# Designing a minibinder against a cyanobacterial CheW-like protein

This site on a CheW-like domain-containing protein from Cyanophyceae mixes oily side chains with polar and charged ones. The chemical problem is to cover such a surface while repaying the cost of stripping away its water.

Target sequence: MIMTIYSHHRSRRLANKNKENTRQIVTFLLGKEWFALPIDAIQKVVQLGKIYGDPQQKGISLTHYQGQELLVIDVARRIFGTEVLLSHKDTEQTRFLLIIHNKNNEIVGLPIDSPPSILRIPESALIPLPDIYLTQGNIDCISSTLIQVNEQQSFFLLDVSQLMSVKGDHLSVTH

Starting binder, 64 residues: QKFSFRLSKDGGFRFEGMTPEEALEELMRLLREAKRRGDKKRVREVIRALMRVFIEEVRRERRQ

Here is the predicted structure of the unmutated complex.
């Protein structure tokens, strides 16, 4: 019997198995590598619209979202250097924007290179990276955790606080 | 434990006789150097190698 899992806090619907010790993640590509964010970090997914305001190509730009300006952080540029995913219009890749938020209710947009997917994973799939990664300096925006669901399915977990900690001049955008 | 690691696509990285820790150290050094030089292609190559070393190290640990 297939059980439909609904928000049990509101619907009183009981998930009758496989709920304990799991997490939901959102998975996507940046370039050719698979990444993830916790589902709780994502407010919404939209199709990437027009972006502007980054004449120096620093990887921090603006877009319109719900009648206001939203910071767009080119996370692929921060991880991979100067490869700008937002300029790959002539590839067949569809561009989406993740609207992510932090504990301070600040939001930013993260452009990604694939439609996102939601996976529920066991907590045992969350695996710490080796200590040498931490001691030698981590890759910007990548947390110290790898998600390995099986031998063929791995995701690098992005670090929300690093994503939202920009070096640019746009941190004070307020409306 | 030591292993050989090679990026088959470019053949650009060889870590024969290195521990995973030694390979990661070398790759992190190369990443910082490539970023300092502004060598965009090299940065991407090194990051992909780092990701593959991380994945292989995790797989090795789970097999033991």
């Amino acid at each position: 019997m297939i059980m439909t899992i609904y928000s049990h806090h509101r619907s009183r619907r009981l998930a009758n198995k496989n709920k304990e010790n799991t997490r939901q993640i959102v998975t996507f590509l940046l370039g050719k590598e698979w990444f993830a964010l916790p589902i709780d970090a994502i407010q919404k997914v939209v199709q990437l619209g027009k972006i502007y305001g980054d004449p120096q190509q620093k990887g921090i730009s603006l877009t319109h979202y719900q009648g206001q300006e939203l910071l767009v952080i080119d996370v692929a540029r921060r991880i991979f250097g100067t490869e700008v995913l937002l300029s790959h219009k002539d590839t067949e890749q569809t561009r989406f924007l993740l609207i992510i938020h932090n504990k301070n209710n600040e939001i930013v947009g993260l452009p990604i290179d694939s439609p996102p997917s939601i996976l529920r994973i066991p907590e045992s799939a969350l695996i710490p990276l080796p200590d040498i990664y931490l001691t030698q300096g981590n890759i910007d925006c990548i947390s110290s955790t790898l998600i390995q669901v099986n031998e063929q399915q791995s995701f690098f977990l992005l670090d929300v606080s690093q994503l939202m900690s920009v070096k640019g001049d746009h941190l004070s955008v307020t409306h | 434990q030591k292993f050989s690691f090679r990026l088959s696509k470019d053949g650009g990285f060889r870590f024969e006789g290195m521990t995973p820790e030694e390979a990661l150290e070398e790759l992190m050094r190369l990443l910082r150097e490539a970023k300092r030089r502004g060598d965009k292609k090299r940065v991407r190559e090194v990051i992909r190698a780092l990701m593959r070393v991380f994945i292989e190290e995790v797989r090795r640990e789970r097999r033991q």

Nothing here is measured in a laboratory: the structures are computed, and so is every outcome. Each trial alters the best design so far, called the reference. Residues belong to the binder unless marked as the target's.

1. The starting design has no reliable placement on the target, so Met51, in helix 2, has no assignable partners. What does Met51→Leu do to binding? Predicted binding becomes stronger, and this variant becomes the reference. Leu51 settles against target Glu33, Phe80 and Phe156. Its branched, less flexible side chain probably fits the two aromatic rings better than methionine does.

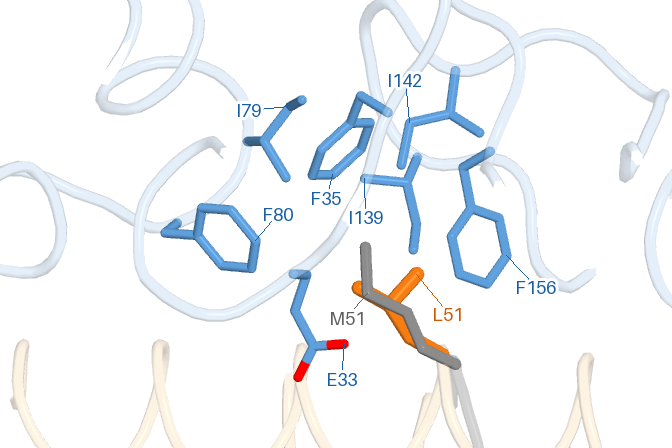
Met51→Leu beside target Glu33, Phe80 and Phe156, with the old side chain gray, the new one orange and target residues blue. The close-ups each come from a single predicted structure, whose polar contacts are dashed; the description keeps to bonds found in a majority of the models.

2. In helix 2, Arg52 grazes target Glu33, and Arg59 hydrogen-bonds to the backbone of target Glu151. How will Arg52→Lys with Arg59→Tyr affect complex formation? It is predicted to be disfavoured, so the reference stands. Tyr59 touches and hydrogen-bonds to target Glu151, and Arg32 gains a hydrogen bond to target Gln136, but Lys52 has no lasting partner. Lysine's shorter reach or the charge lost at 59 could be responsible.

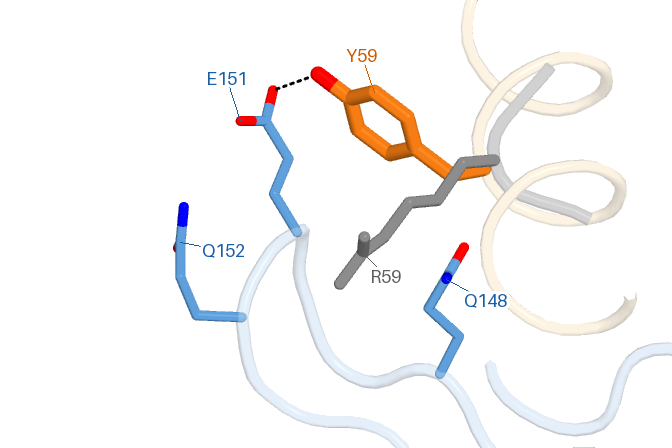
Arg59→Tyr beside target Gln148, Glu151 and Gln152.

3. Met28, in helix 1, rests on target Gln136 and Gly137, while Glu57, in helix 2, meets target Tyr133. Would you keep or drop Met28→Lys with Glu57→Leu? Keep the pair as the reference; predicted binding improves. Lys28 reaches target Thr174, Leu57 meets target Pro130, and Leu51 adds target Ile139, although Phe54 leaves target Leu129. Removing an acid from beside a nonpolar surface may help, but neither substitution is tested alone.

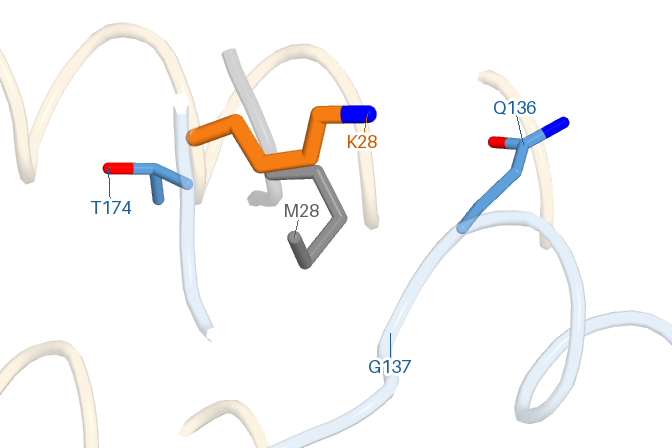
Met28→Lys beside target Gln136, Gly137 and Thr174.

4. Lys28 touches target Thr174, nearby Leu31 has no regular partner, and Arg59 bonds to the backbone of target Glu151. Are Lys28→Arg, Leu31→Val and Arg59→Ala a good or bad idea? Neither, really: predicted binding holds about steady, and the reference stays. Arg28 hydrogen-bonds to the backbone of target Gln136, and Arg44 meets target Phe80, while positions 59 and 63 both release target Glu151. Gains and losses plausibly cancel.

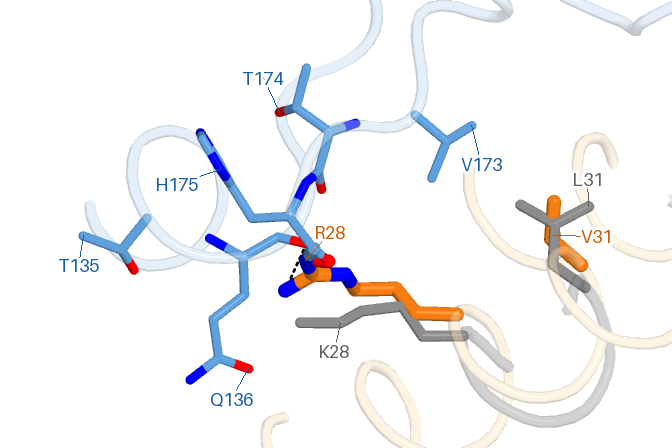
Lys28→Arg and Leu31→Val beside target Gln136 and Thr174.

5. Pro20, in helix 1, brushes target Ile132, and Leu50, in helix 2, makes no consistent target contact. What follows from Pro20→Tyr with Leu50→Val? Modelled binding becomes far weaker, and both are discarded. Neither new residue engages the target, yet the binder shifts, trading away contacts that include Ile47's with target Ile79. Altered packing within the binder is one possible cause.

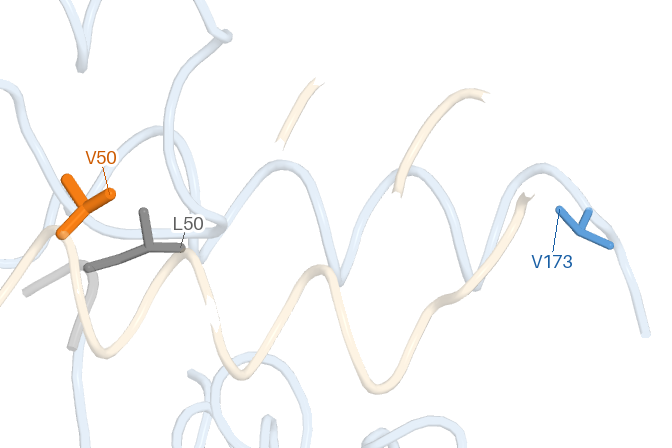
Leu50→Val with target Val173.

6. In helix 2, Ile47 lies against target Ile79 and Phe80, while Val53 has no regular target partner. What do you predict for Ile47→Thr with Val53→Leu? Complex formation is predicted to be favoured, giving a new reference. Thr47 keeps both partners, Leu53 gains none, and Arg62 loses a hydrogen bond to the backbone of target Gln148. These contacts do not explain the improvement.

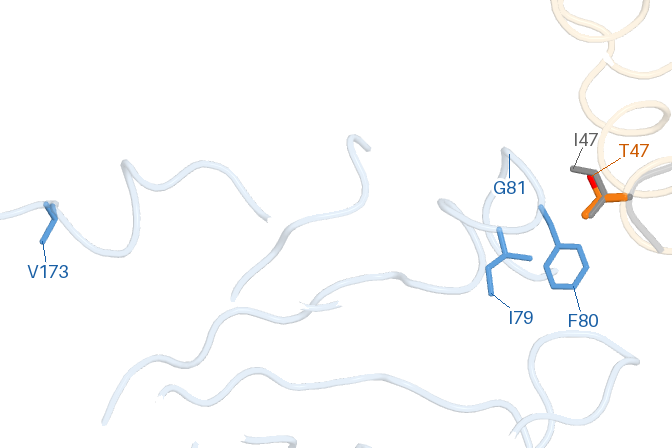
Ile47→Thr beside target Ile79 and Phe80.

7. Along helix 2, Arg48 touches target Phe80 and forms a salt bridge with target Glu33, Arg59 bonds to target Glu151, and Arg62 contacts target Ile127 and Gln148. Would you keep or drop Arg48→Ile, Arg59→His and Arg62→Trp? Drop them; predicted binding suffers greatly. The binder sits differently, with Ile48 on target Phe80, His59 at target Glu151, Gln152 and Ser154, and Trp62 on target Gln148 and Glu151. Removing three positive charges, and the salt bridge with them, may outweigh the new contacts.

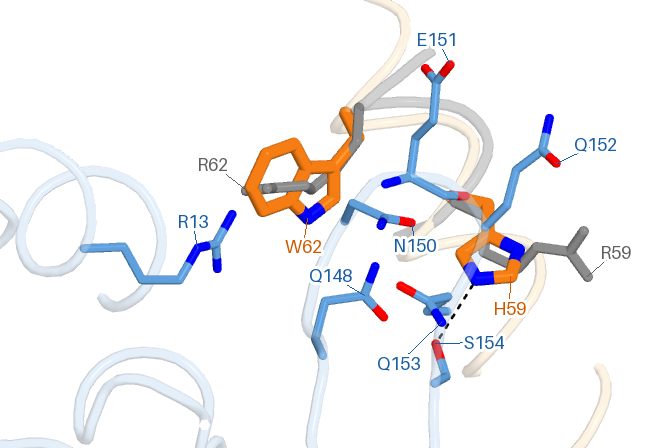
Arg59→His and Arg62→Trp near target Gln148, Glu151 and Ser154, with the reference overlaid on the variant's pose.

8. Also in helix 2, Lys40 touches target Thr82, and Phe54 nestles against target Ile132, Tyr133 and Gly137. Is Lys40→Thr with Phe54→Trp a good or bad idea? A bad one: expected binding drops, so the reference stays. Thr40 keeps its partner, but Trp54 lies on target Leu129 and Phe156 instead, and Leu24 loses target Gly137. The larger ring may not fit where phenylalanine sits.

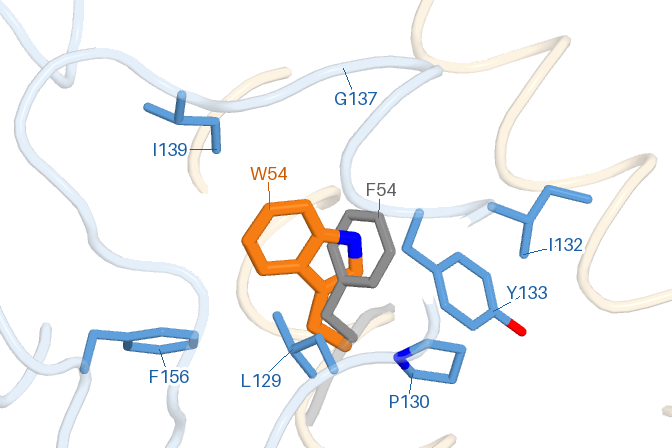
Phe54→Trp among target Leu129, Ile132, Tyr133 and Phe156.

9. Ala23, in helix 1, has no lasting target contact, while Arg62 touches target Ile127 and hydrogen-bonds to target Gln148. What consequence does Ala23→Ile with Arg62→Leu have? Predicted binding strengthens, and both enter the reference. Leu62 rests on the same two residues and Arg59 adds target Gln148 and Ser154, although Arg48 leaves target Phe80. Leucine plausibly suits its nonpolar neighbour, while any help from Ile23, still without a target partner, is probably indirect.

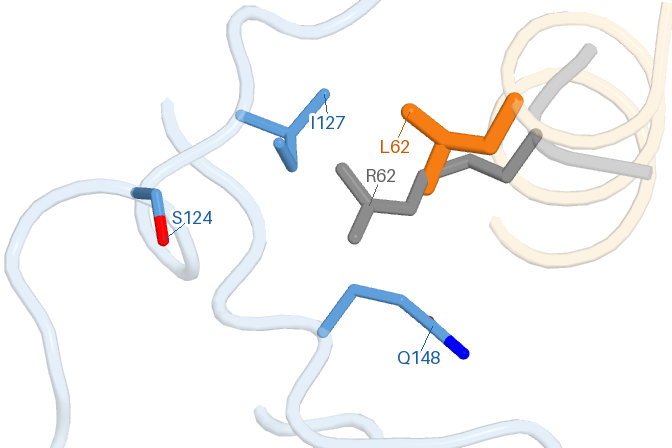
Arg62→Leu beside target Ile127 and Gln148.

10. Arg32, in helix 1, lacks a regular target partner, whereas Leu51 sits among target Glu33, Phe80, Ile139 and Phe156. How will the complex fare with Arg32→Tyr and Leu51→Tyr? Its formation is predicted to be strongly disfavoured, and the reference stands. No dependable docking remains from which to read contacts. Tyrosine may be too bulky and polar for the pocket around 51.

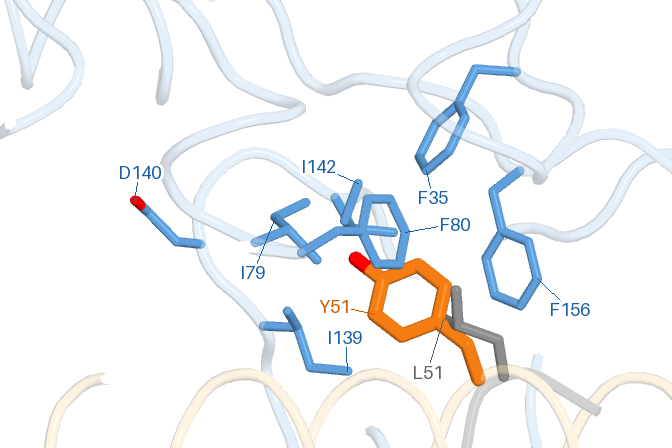
Leu51→Tyr among target Phe80, Ile139 and Phe156.

11. Lys35, in helix 1, makes no consistent target contact. In helix 2, Thr47 meets target Ile79 and Phe80, and Ile55 covers target Leu146, Ser154 and Phe156. Would you keep or drop Lys35→Ile, Thr47→Ile and Ile55→Met? Drop them; computed binding suffers severely, and the binder finds no settled position. Earlier references dock with Ile47, so suspicion falls more on the other two, particularly flexible methionine replacing a branched side chain against the target's strands.

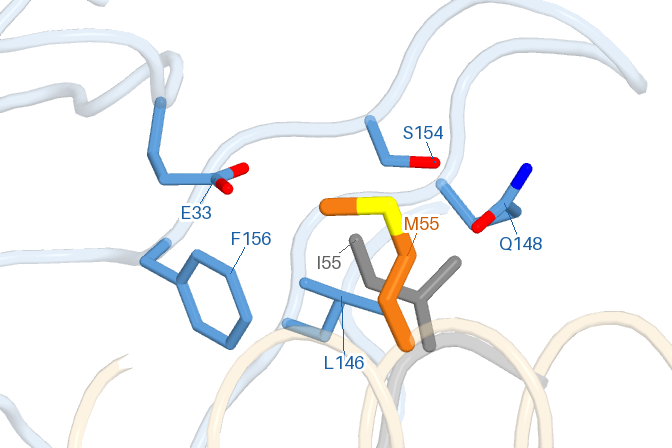
Ile55→Met beside target Leu146, Ser154 and Phe156.

12. Leu31 has no regular target partner, and Leu51 occupies the pocket lined by target Phe80, Ile139 and Phe156. Is Leu31→Arg with Leu51→Val a good or bad idea? A bad one: predicted binding drops sharply, and neither is kept. The binder cannot be placed reliably. Valine may be too short to fill the pocket, though a charge at 31 could also unsettle the fold.

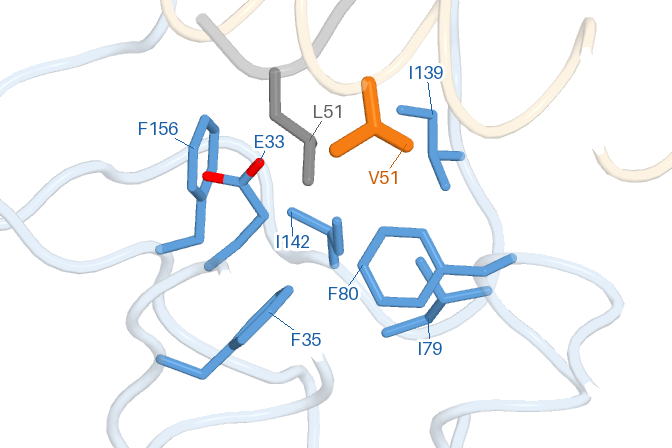
Leu51→Val among target Phe80, Ile139 and Phe156.

13. Ser4, in the first strand, has no lasting target contact, Pro20 skims target Ile132, and Arg59 engages target Gln148, Glu151 and Ser154. What do Ser4→Asn, Pro20→Ala and Arg59→Gln do to binding? It is predicted to become stronger, and all three join the reference. Asn4 and Ala20 behave like their predecessors, and Gln59 gives up only target Ser154. Elsewhere, Lys40 gains a salt bridge with target Glu83, and Arg48 regains target Phe80. These additions may explain the gain, but no single substitution can be credited.

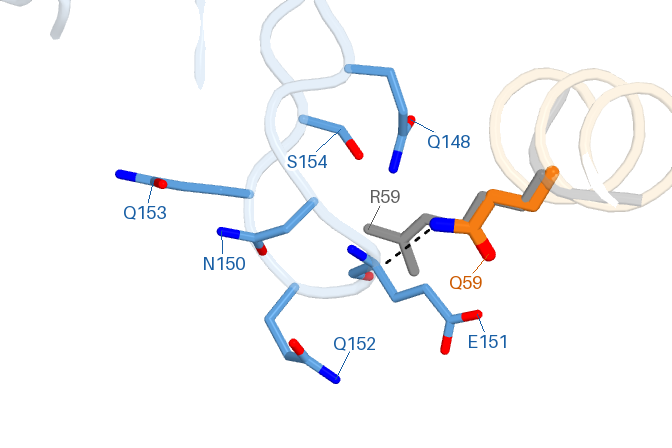
Arg59→Gln beside target Gln148, Glu151 and Ser154.

14. Along helix 2, Arg52 pairs with target Glu33, Val58 fits against target Ile127, Leu129 and Leu146, and Gln59 contacts target Gln148 and Glu151. What do you predict for Arg52→Lys, Val58→Trp and Gln59→Tyr? Complex formation is predicted to be heavily disfavoured, leaving the reference unchanged. Tyr59 hydrogen-bonds to both partners, but Lys52 loses the salt bridge, Trp58 swaps target Leu129 for target Gln148, and Phe54 and Ile55 shed contacts. Tryptophan may prop the helix away, although the other two side chains also fare poorly together in trial 2.

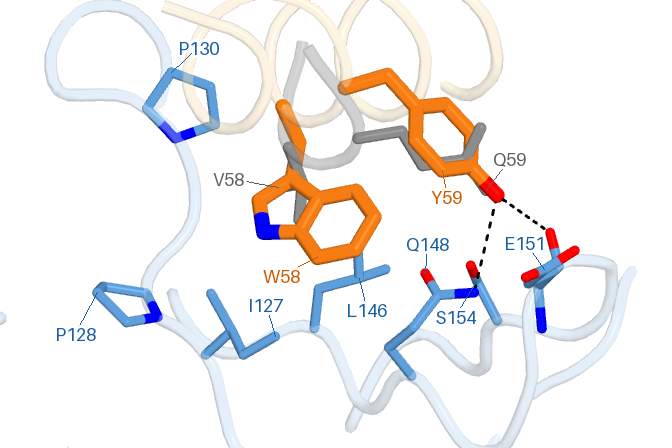
Val58→Trp and Gln59→Tyr beside target Ile127, Leu146, Gln148 and Glu151.

15. Leu24, in helix 1, touches target Ile132, Gln136 and Gly137. Val58 rests on target Ile127, Leu129 and Leu146, and Leu62 on target Ile127 and Gln148. Would you keep or drop Leu24→Trp, Val58→Trp and Leu62→Tyr? Drop them; modelled binding suffers badly, and no trustworthy arrangement emerges. Three large rings probably overcrowd the interface, though their effects cannot be separated.

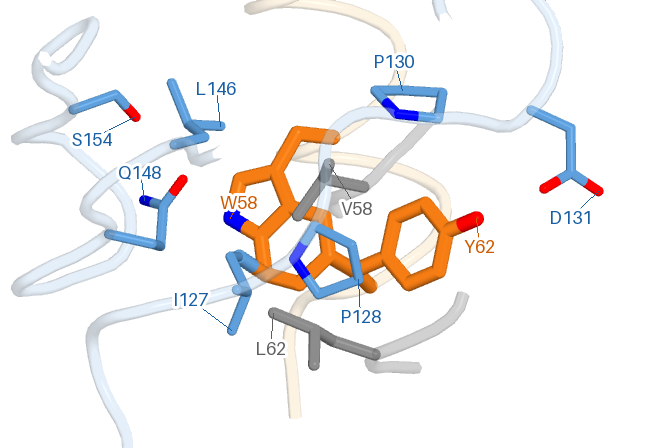
Val58→Trp and Leu62→Tyr beside target Ile127, Leu146 and Gln148.

16. Glu21, in helix 1, leans on target Ile132, and Leu51 contacts target Glu33, Phe80, Ile139 and Phe156. Is Glu21→Gly with Leu51→Arg a good or bad idea? A bad one: expected binding drops steeply, and the reference stands. The binder's position becomes uncertain. Burying a charge in this mostly oily pocket is probably costly, and glycine may also loosen helix 1.

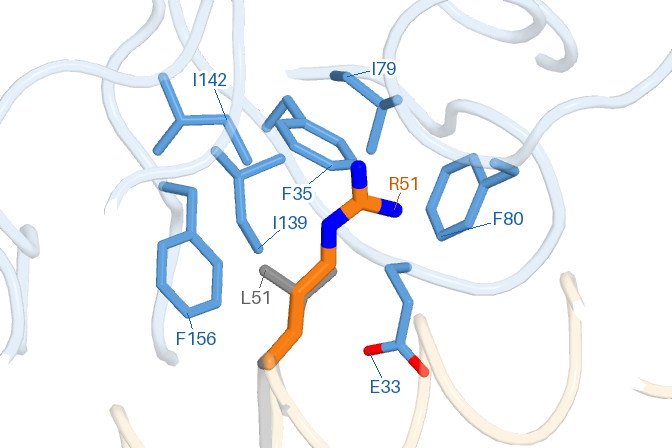
Leu51→Arg among target Glu33, Phe80 and Phe156, with the variant overlaid on the reference pose.

The best design is the one from trial 13, which also carries the substitutions from trials 1, 3, 6 and 9. It has a confidently modelled interface and is predicted to bind far better than the start.

Final sequence: QKFNFRLSKDGGFRFEGMTAEEILEELKRLLREAKRRGDKKRVREVTRALLRLFIELVQRELRQ

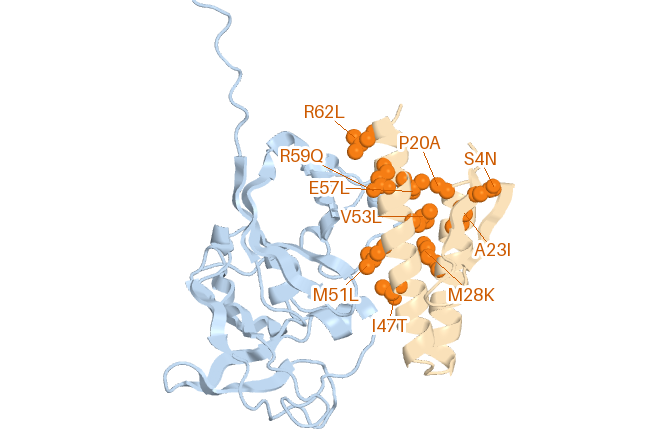
The final complex, with the target pale blue, the binder pale orange and side chains that differ from the start as orange spheres.

The predictions favour a nonpolar stripe along helix 2. Leu51, against target Phe80, Ile139 and Phe156, has the clearest support, since it alone is introduced singly. Phe54, Ile55, Leu57, Val58 and Leu62 extend the stripe across target Ile127, Leu129, Pro130, Tyr133 and Leu146. Small Thr47 suffices beside target Ile79, while helix 1 sets Leu24 and Lys28 against target Gln136.

Around the edge, the predictions favour positive charges facing acids: Arg48 and Arg52 at target Glu33, Lys40 at target Glu83, and Arg63 at target Glu151. Position 59 needs no charge, as glutamine keeps the backbone hydrogen bond.

They argue against methionine at 51 and, less directly, against valine, tyrosine or arginine there. Tryptophan at 54, large rings at 24, 58 or 62, methionine at 55, and replacing Arg48 or Arg52 also look best avoided, though each of these warnings rests on combined substitutions.